Researcher: The target is the acyl-coenzyme A thioesterase THEM4: MAGPEDVLNGGIIATIIDCHSICTAIADAYRRENREINTKPFIWYVTASLKIDYLRPTPIAELVTLRSRIKEVKGKKTIVLCSLYSGDEERVKAEVVAVRVPVDMWYKG

The starting nanobody, numbered sequentially along its chain, is: QVQLQESGGGLVQAGGSLRLSCAASGSGAEIHAMGWYRQAPGKQREFVAISALREEYYAGSVKGRFTISRDNAKNTVYLQMNSLEPEDTAVYYCNVVTEDDEYWGQGTQVTVSA

In silico complex, binder last:
Amino acid sequence: MAGPEDVLNGGIIATIIDCHSICTAIADAYRRENREINTKPFIWYVTASLKIDYLRPTPIAELVTLRSRIKEVKGKKTIVLCSLYSGDEERVKAEVVAVRVPVDMWYKG
Amino acid sequence: QVQLQESGGGLVQAGGSLRLSCAASGSGAEIHAMGWYRQAPGKQREFVAISALREEYYAGSVKGRFTISRDNAKNTVYLQMNSLEPEDTAVYYCNVVTEDDEYWGQGTQVTVSA
């Protein structure tokens, strides 16, 4: 018997999309610089904007897949398009703005 | 076109505190990030702190002593600088990233005397 508890929480979806999109931006920057991931000097991005459209409920019981691509890179800004799928259906789509930070050493406050 | 107005710099003794402010005005463009950089004489500009969507990040040299904050209603970013050391002496620059472009302030001098 299914009810509202059988769907993935929207806040959890937002967290997953945010994390995946930032990782995508980081990997893209390493690729553009023809460098292995996690080599010095380190490349870091912070989330500046997260715009999410919840198109359909996301069933908890089904495997979810995230698919992302780089829409634009301009200076230290990268725009990532990220969609969450369950089966072949797009359940959520998002546009994430990531901003590159220069890193000597930094800490999350 | 965005204009940045920095304030709060000055002369302070080691161990003291200062609070920098930077107000952004001019364009209606969405602000994506606001931050602070600094440049000491003869050195390269270095990162200090950045405030983005829900997170703040700091350079290791200022962690625990500096706090960045924002007032989004005023499009203003602040840098609270505590336990200042002579090595913090620099021109501090506001940096704002909008949906259209990146902007830099003219800088405000911070001088920390022994």

Modeller: Every structure and every effect on binding here is predicted by computation rather than measured.

Researcher: Is L53T with Y57W in the binder harmful or helpful?

Modeller: Harmful, by prediction. In CDR2, L53 lies against target T47, A48 and S49 and makes a backbone hydrogen bond with T47, while Y57 rests on target V46 and W106. The variant cannot be placed reliably, so neither replacement can be singled out.

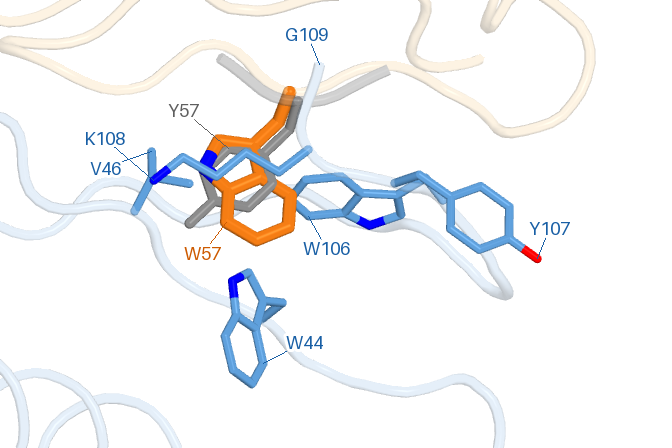
Y57W near target V46 and W106, with the old side chain gray, the new one orange and target residues blue. The close-ups each come from a single predicted structure, whose polar contacts are dashed; the text goes by what most predictions agree on, which may be fewer bonds.

Researcher: Would N95T, D100W and E102Q make a stronger or weaker candidate?

Modeller: Weaker, the prediction suggests. In CDR3, N95 hydrogen-bonds to target K76, E102 forms a salt bridge with it, and D100 has a backbone hydrogen bond to target K74. The new contacts are uncertain, but removing negative charges beside these lysines plausibly hurts.

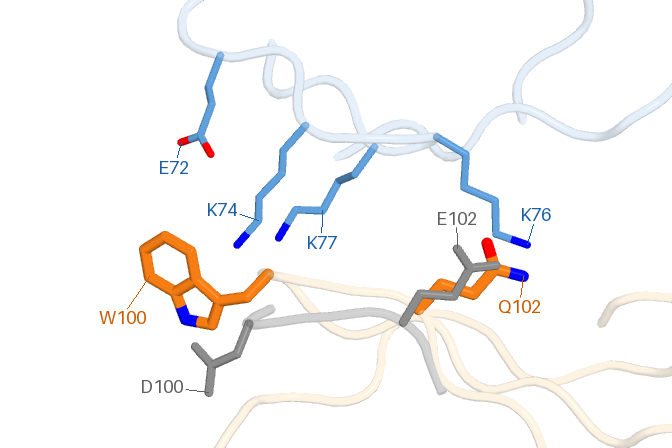
D100W and E102Q, overlaid on the earlier pose, near target K74 and K76.

Researcher: Gain, loss or no change from I50A?

Modeller: A large predicted loss. I50 in CDR2 sits against target V101, and the alanine variant finds no dependable pose. Alanine is probably too short to keep that hydrophobic contact or to support the surrounding binder surface.

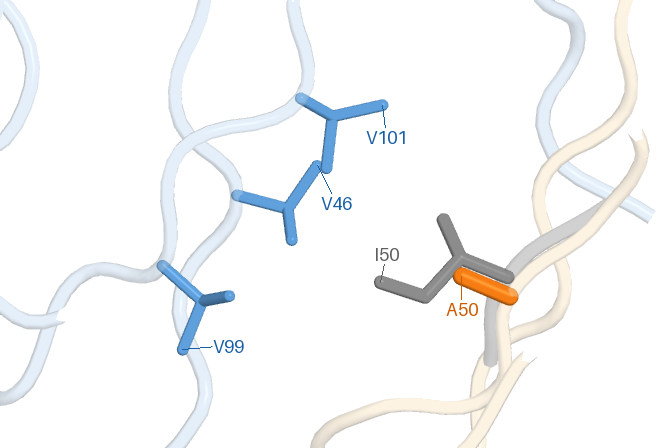
I50A beside target V46, V99 and V101.

Researcher: Does L53R with Y58K cost us anything?

Modeller: Yes, predicted binding falls. Binder Y58 originally shares a backbone hydrogen bond with target Y107, and L53 covers target T47 to S49. A charged arginine may suit that uncharged stretch poorly, though the variant's placement is too uncertain to tell.

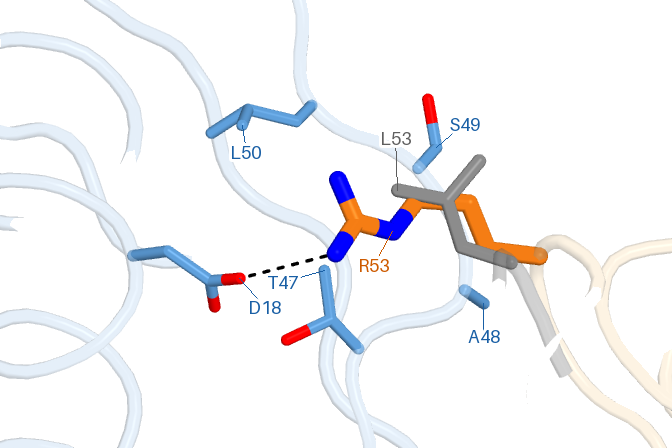
L53R beside target T47, A48 and S49.

Researcher: Is binding preserved, improved or reduced after E30D, Y57F and N95R?

Modeller: Greatly reduced in the prediction, with no trustworthy pose. Aspartate shortens the CDR1 side chain that pairs with target K51, phenylalanine drops the hydroxyl of binder Y57, and arginine brings positive charge toward target K76. Repulsion there is one possible cause.

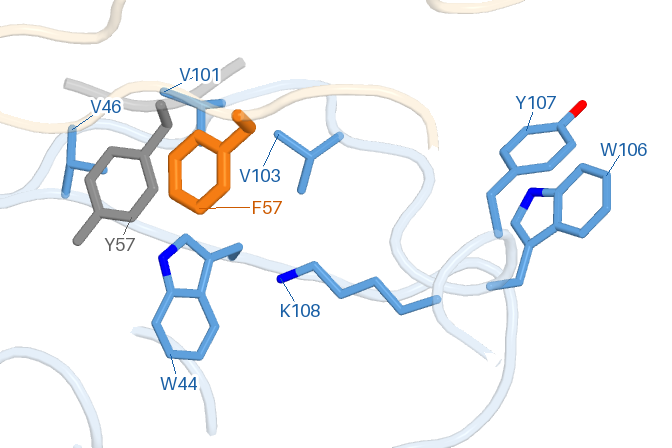
Y57F near target W44, V46 and W106.

Researcher: Are L53V, Y57D and Y58F harmful or helpful?

Modeller: Harmful, as modelled. Valine has less reach toward target T47 to S49, and aspartate puts a charge where a ring met target V46 and W106. Either could matter, but the new contacts are unresolved.

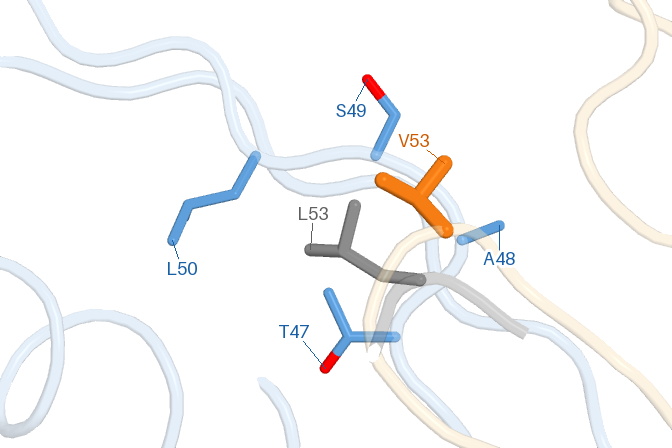
L53V beside target T47, A48 and S49.

Researcher: Would A52T, E56Q and Y58I be stronger or weaker?

Modeller: Weaker is the expectation. Binder A52 fits against target V46, E56 has no consistent partner, and Y58 bonds through its backbone. Threonine might crowd V46, though without a reliable pose that is conjecture.

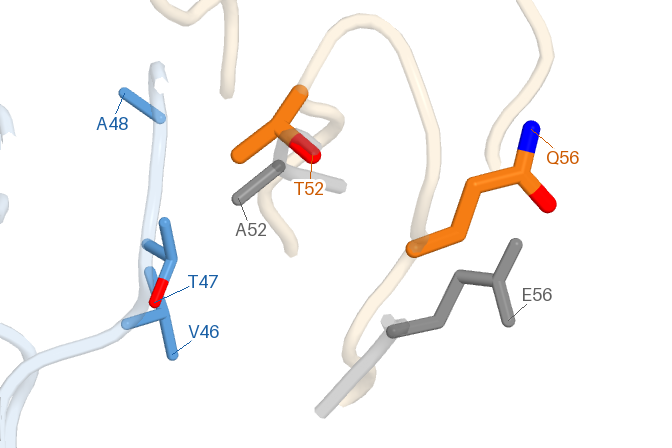
A52T and E56Q with target V46, T47 and A48.

Researcher: Gain, loss or no change from E30R, A33V and V97I?

Modeller: Essentially no predicted change, so the starting design remains the current lead. Binder V33 now nestles against target A48 and V99, and I97 against target K76 and V99. However, R30 gives up the salt bridge to target K51, and binder A52 loses its packing with target V46. These effects may cancel.

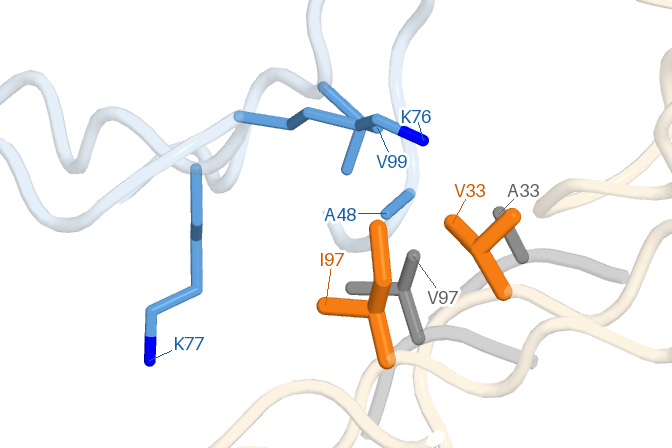
V97I and A33V near target A48, K76 and V99.

Researcher: Does A59I cost anything?

Modeller: No, predicted binding holds. Binder A59 only grazes target M105, and isoleucine merely brushes M105 and D104. Packing appears elsewhere, between binder A33 and target V99 and between binder Y57 and target W44, without evident benefit. The replacement is not kept.

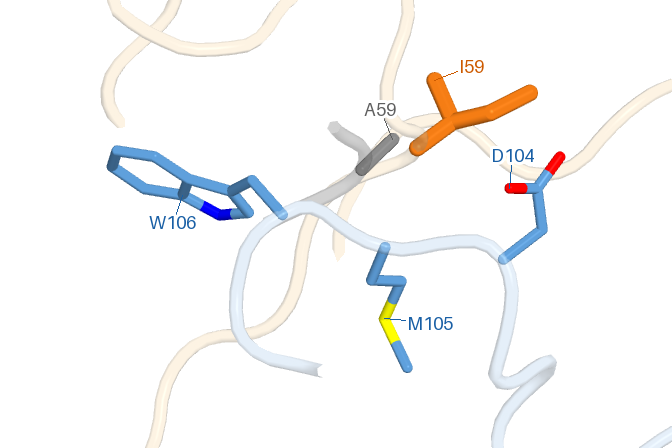
A59I near target D104 and M105.

Researcher: Is binding preserved, improved or reduced with V97I alone?

Modeller: Improved, by prediction, and this becomes the current lead. The CDR3 valine scarcely reaches target K76 and V99, whereas isoleucine packs against both. Its extra carbon seems to fill a gap, although binder E102 stops packing against K76. This suggests that E30R and A33V together offset the benefit earlier.

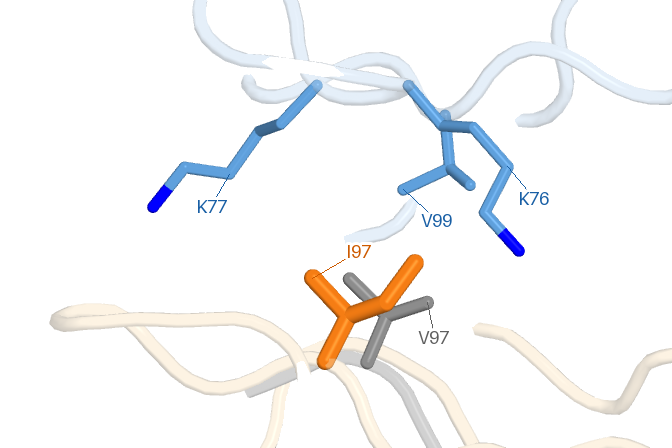
V97I beside target K76, K77 and V99.

Researcher: Are H32E, N95E and E99Y harmful or helpful?

Modeller: Helpful, as computed, and all three join the current lead. Binder E32 trades packing against target A48 for a hydrogen bond to S49, still touching target V97. Binder E95 turns the hydrogen bond with target K76 into a salt bridge. Binder Y99 keeps the backbone bond to target K77, hydrogen-bonds to target K71 and E95, and lies across target I79, E95 and V97. Tyrosine's ring and hydroxyl seem suited to this partly greasy, partly charged patch, though the credit cannot be divided.

Elsewhere, binder D101 gains a salt bridge to target K74, and binder Y37 and I97 pack against target K76 and K77 respectively. The contacts of binder E30, A52 and T98 with target K51, V46 and K77 drop away.

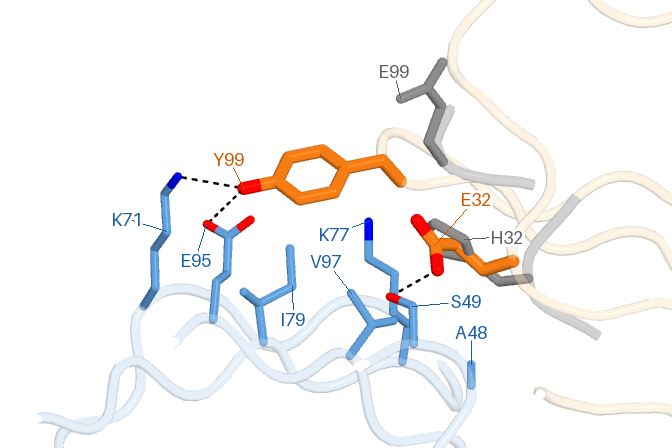
E99Y and H32E with target S49, K71, I79, E95 and V97.

Researcher: Would L53V, Y99N and E102D make a stronger or weaker candidate?

Modeller: Much weaker, the prediction says. Each shortens a contacting side chain: L53 on target T47 and A48, Y99 around target I79, and E102 paired with target K76. Lost reach is a reasonable inference, but no convincing pose emerges to confirm it.

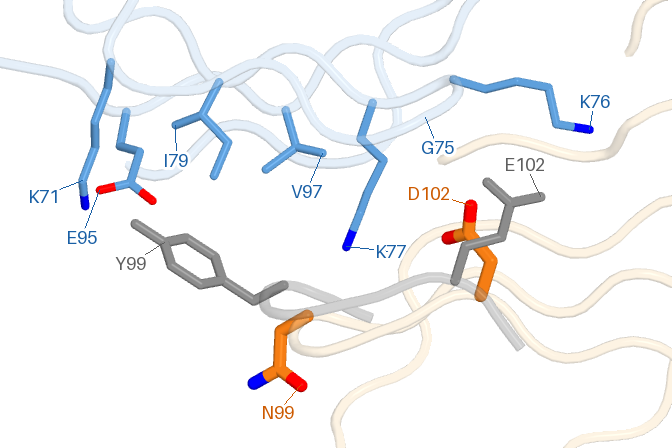
Y99N and E102D near target K71, K76 and I79.

Researcher: Gain, loss or no change from A33Q?

Modeller: A predicted loss. In CDR1, A33 lightly touches target A48 and V99. Glutamine packs against V99, but binder Y37 loses its packing with target K76. A longer, polar side chain may fit this nonpolar spot badly despite the closer contact.

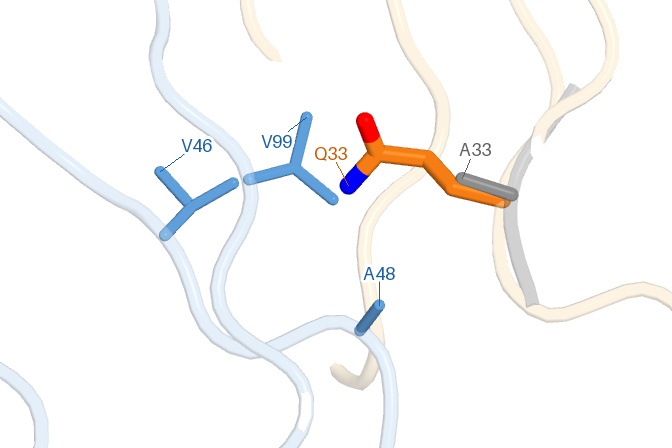
A33Q beside target V46, A48 and V99.

Researcher: Does R54Y with Y57P cost us anything?

Modeller: No, predicted binding improves, and both enter the current lead. Binder R54, paired with target D18 at the start, has no stable partner by now, and tyrosine only skims target D18, T47 and L50. Proline touches target V46 more lightly than Y57 does. These contacts hardly explain the gain. Binder A52 and L53 regain packing with target V46 and S49 respectively, so CDR2 may be settling into a better shape.

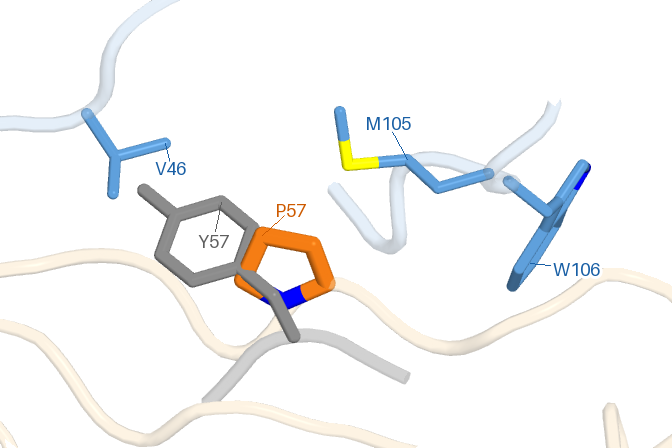
Y57P near target V46, M105 and W106.

Researcher: Is binding preserved, improved or reduced after Y99S and E102I?

Modeller: Reduced, as modelled. Serine loses tyrosine's network and only grazes target K77, while isoleucine cannot form the salt bridge to target K76. Binder E32 switches from target S49 to a salt bridge with K77, and binder T98 regains its backbone bond there, but binder I97 and D100 lose contacts. The rearrangement apparently fails to compensate.

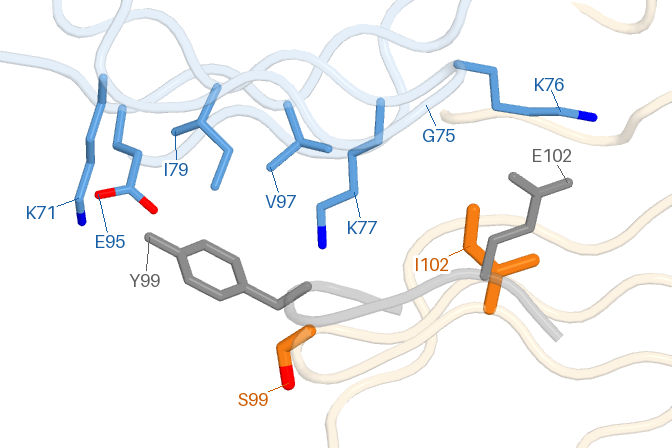
Y99S and E102I near target K71, K76, K77 and I79.

Researcher: Are Y58D, E95M and D100Y harmful or helpful?

Modeller: Very harmful, by prediction. In the current lead, Y58 just brushes target W106, binder E95 pairs with target K76, and D100 has its backbone bond to target K74. The variant's position is unclear, but removing acids near these lysines is again a plausible cause.

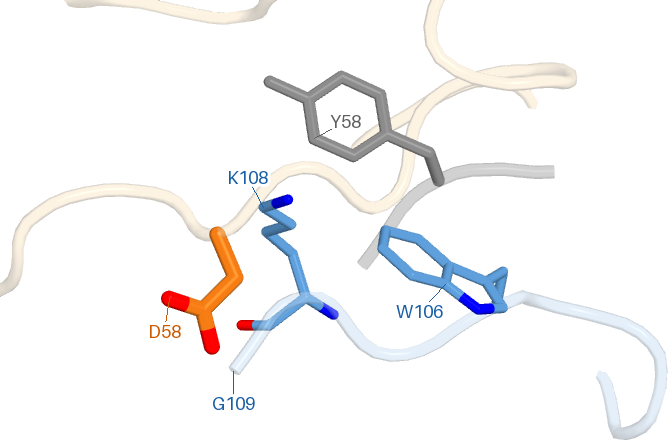
Y58D, overlaid on the earlier pose, near target W106, K108 and G109.

Researcher: Which design comes out best overall?

Modeller: The one carrying H32E, R54Y, Y57P, N95E, V97I and E99Y: QVQLQESGGGLVQAGGSLRLSCAASGSGAEIEAMGWYRQAPGKQREFVAISALYEEPYAGSVKGRFTISRDNAKNTVYLQMNSLEPEDTAVYYCEVITYDDEYWGQGTQVTVSA

It is predicted to bind far better than the start, with moderate confidence in the modelled interface.

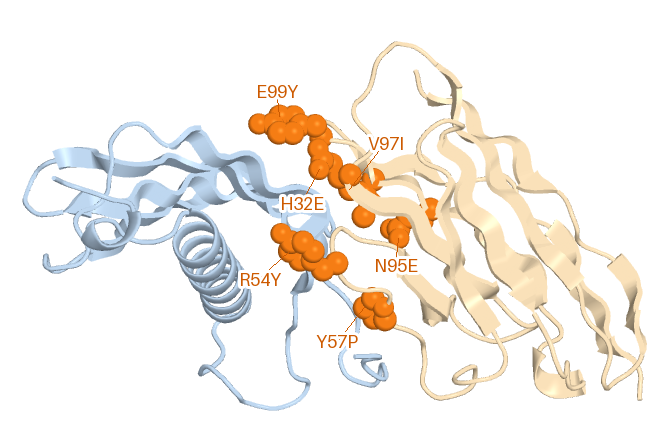
The final complex, with the target pale blue, the binder pale orange and changed side chains as orange spheres.

Researcher: What does this target want from a binder?

Modeller: The predictions favor an acidic CDR3 facing the target's lysines, with binder E95 and E102 at target K76 and binder D101 at target K74. They also favor isoleucine at binder 97 against target V99, and tyrosine at 99 across target K71, I79, E95 and V97. Along target V46 to S49, they favor a small A52, a hydrophobic L53 with its backbone bond, and a hydrogen-bonding E32 in the binder, with Y54 and P57 possibly helping through loop shape.

They argue against trimming binder I50 to alanine or putting glutamine at 33, results that, like the V97I gain, come from single replacements. Replacing L53, shrinking Y99 and removing the acids near target K74 and K76 also look unfavorable, though that evidence comes only from combined replacements.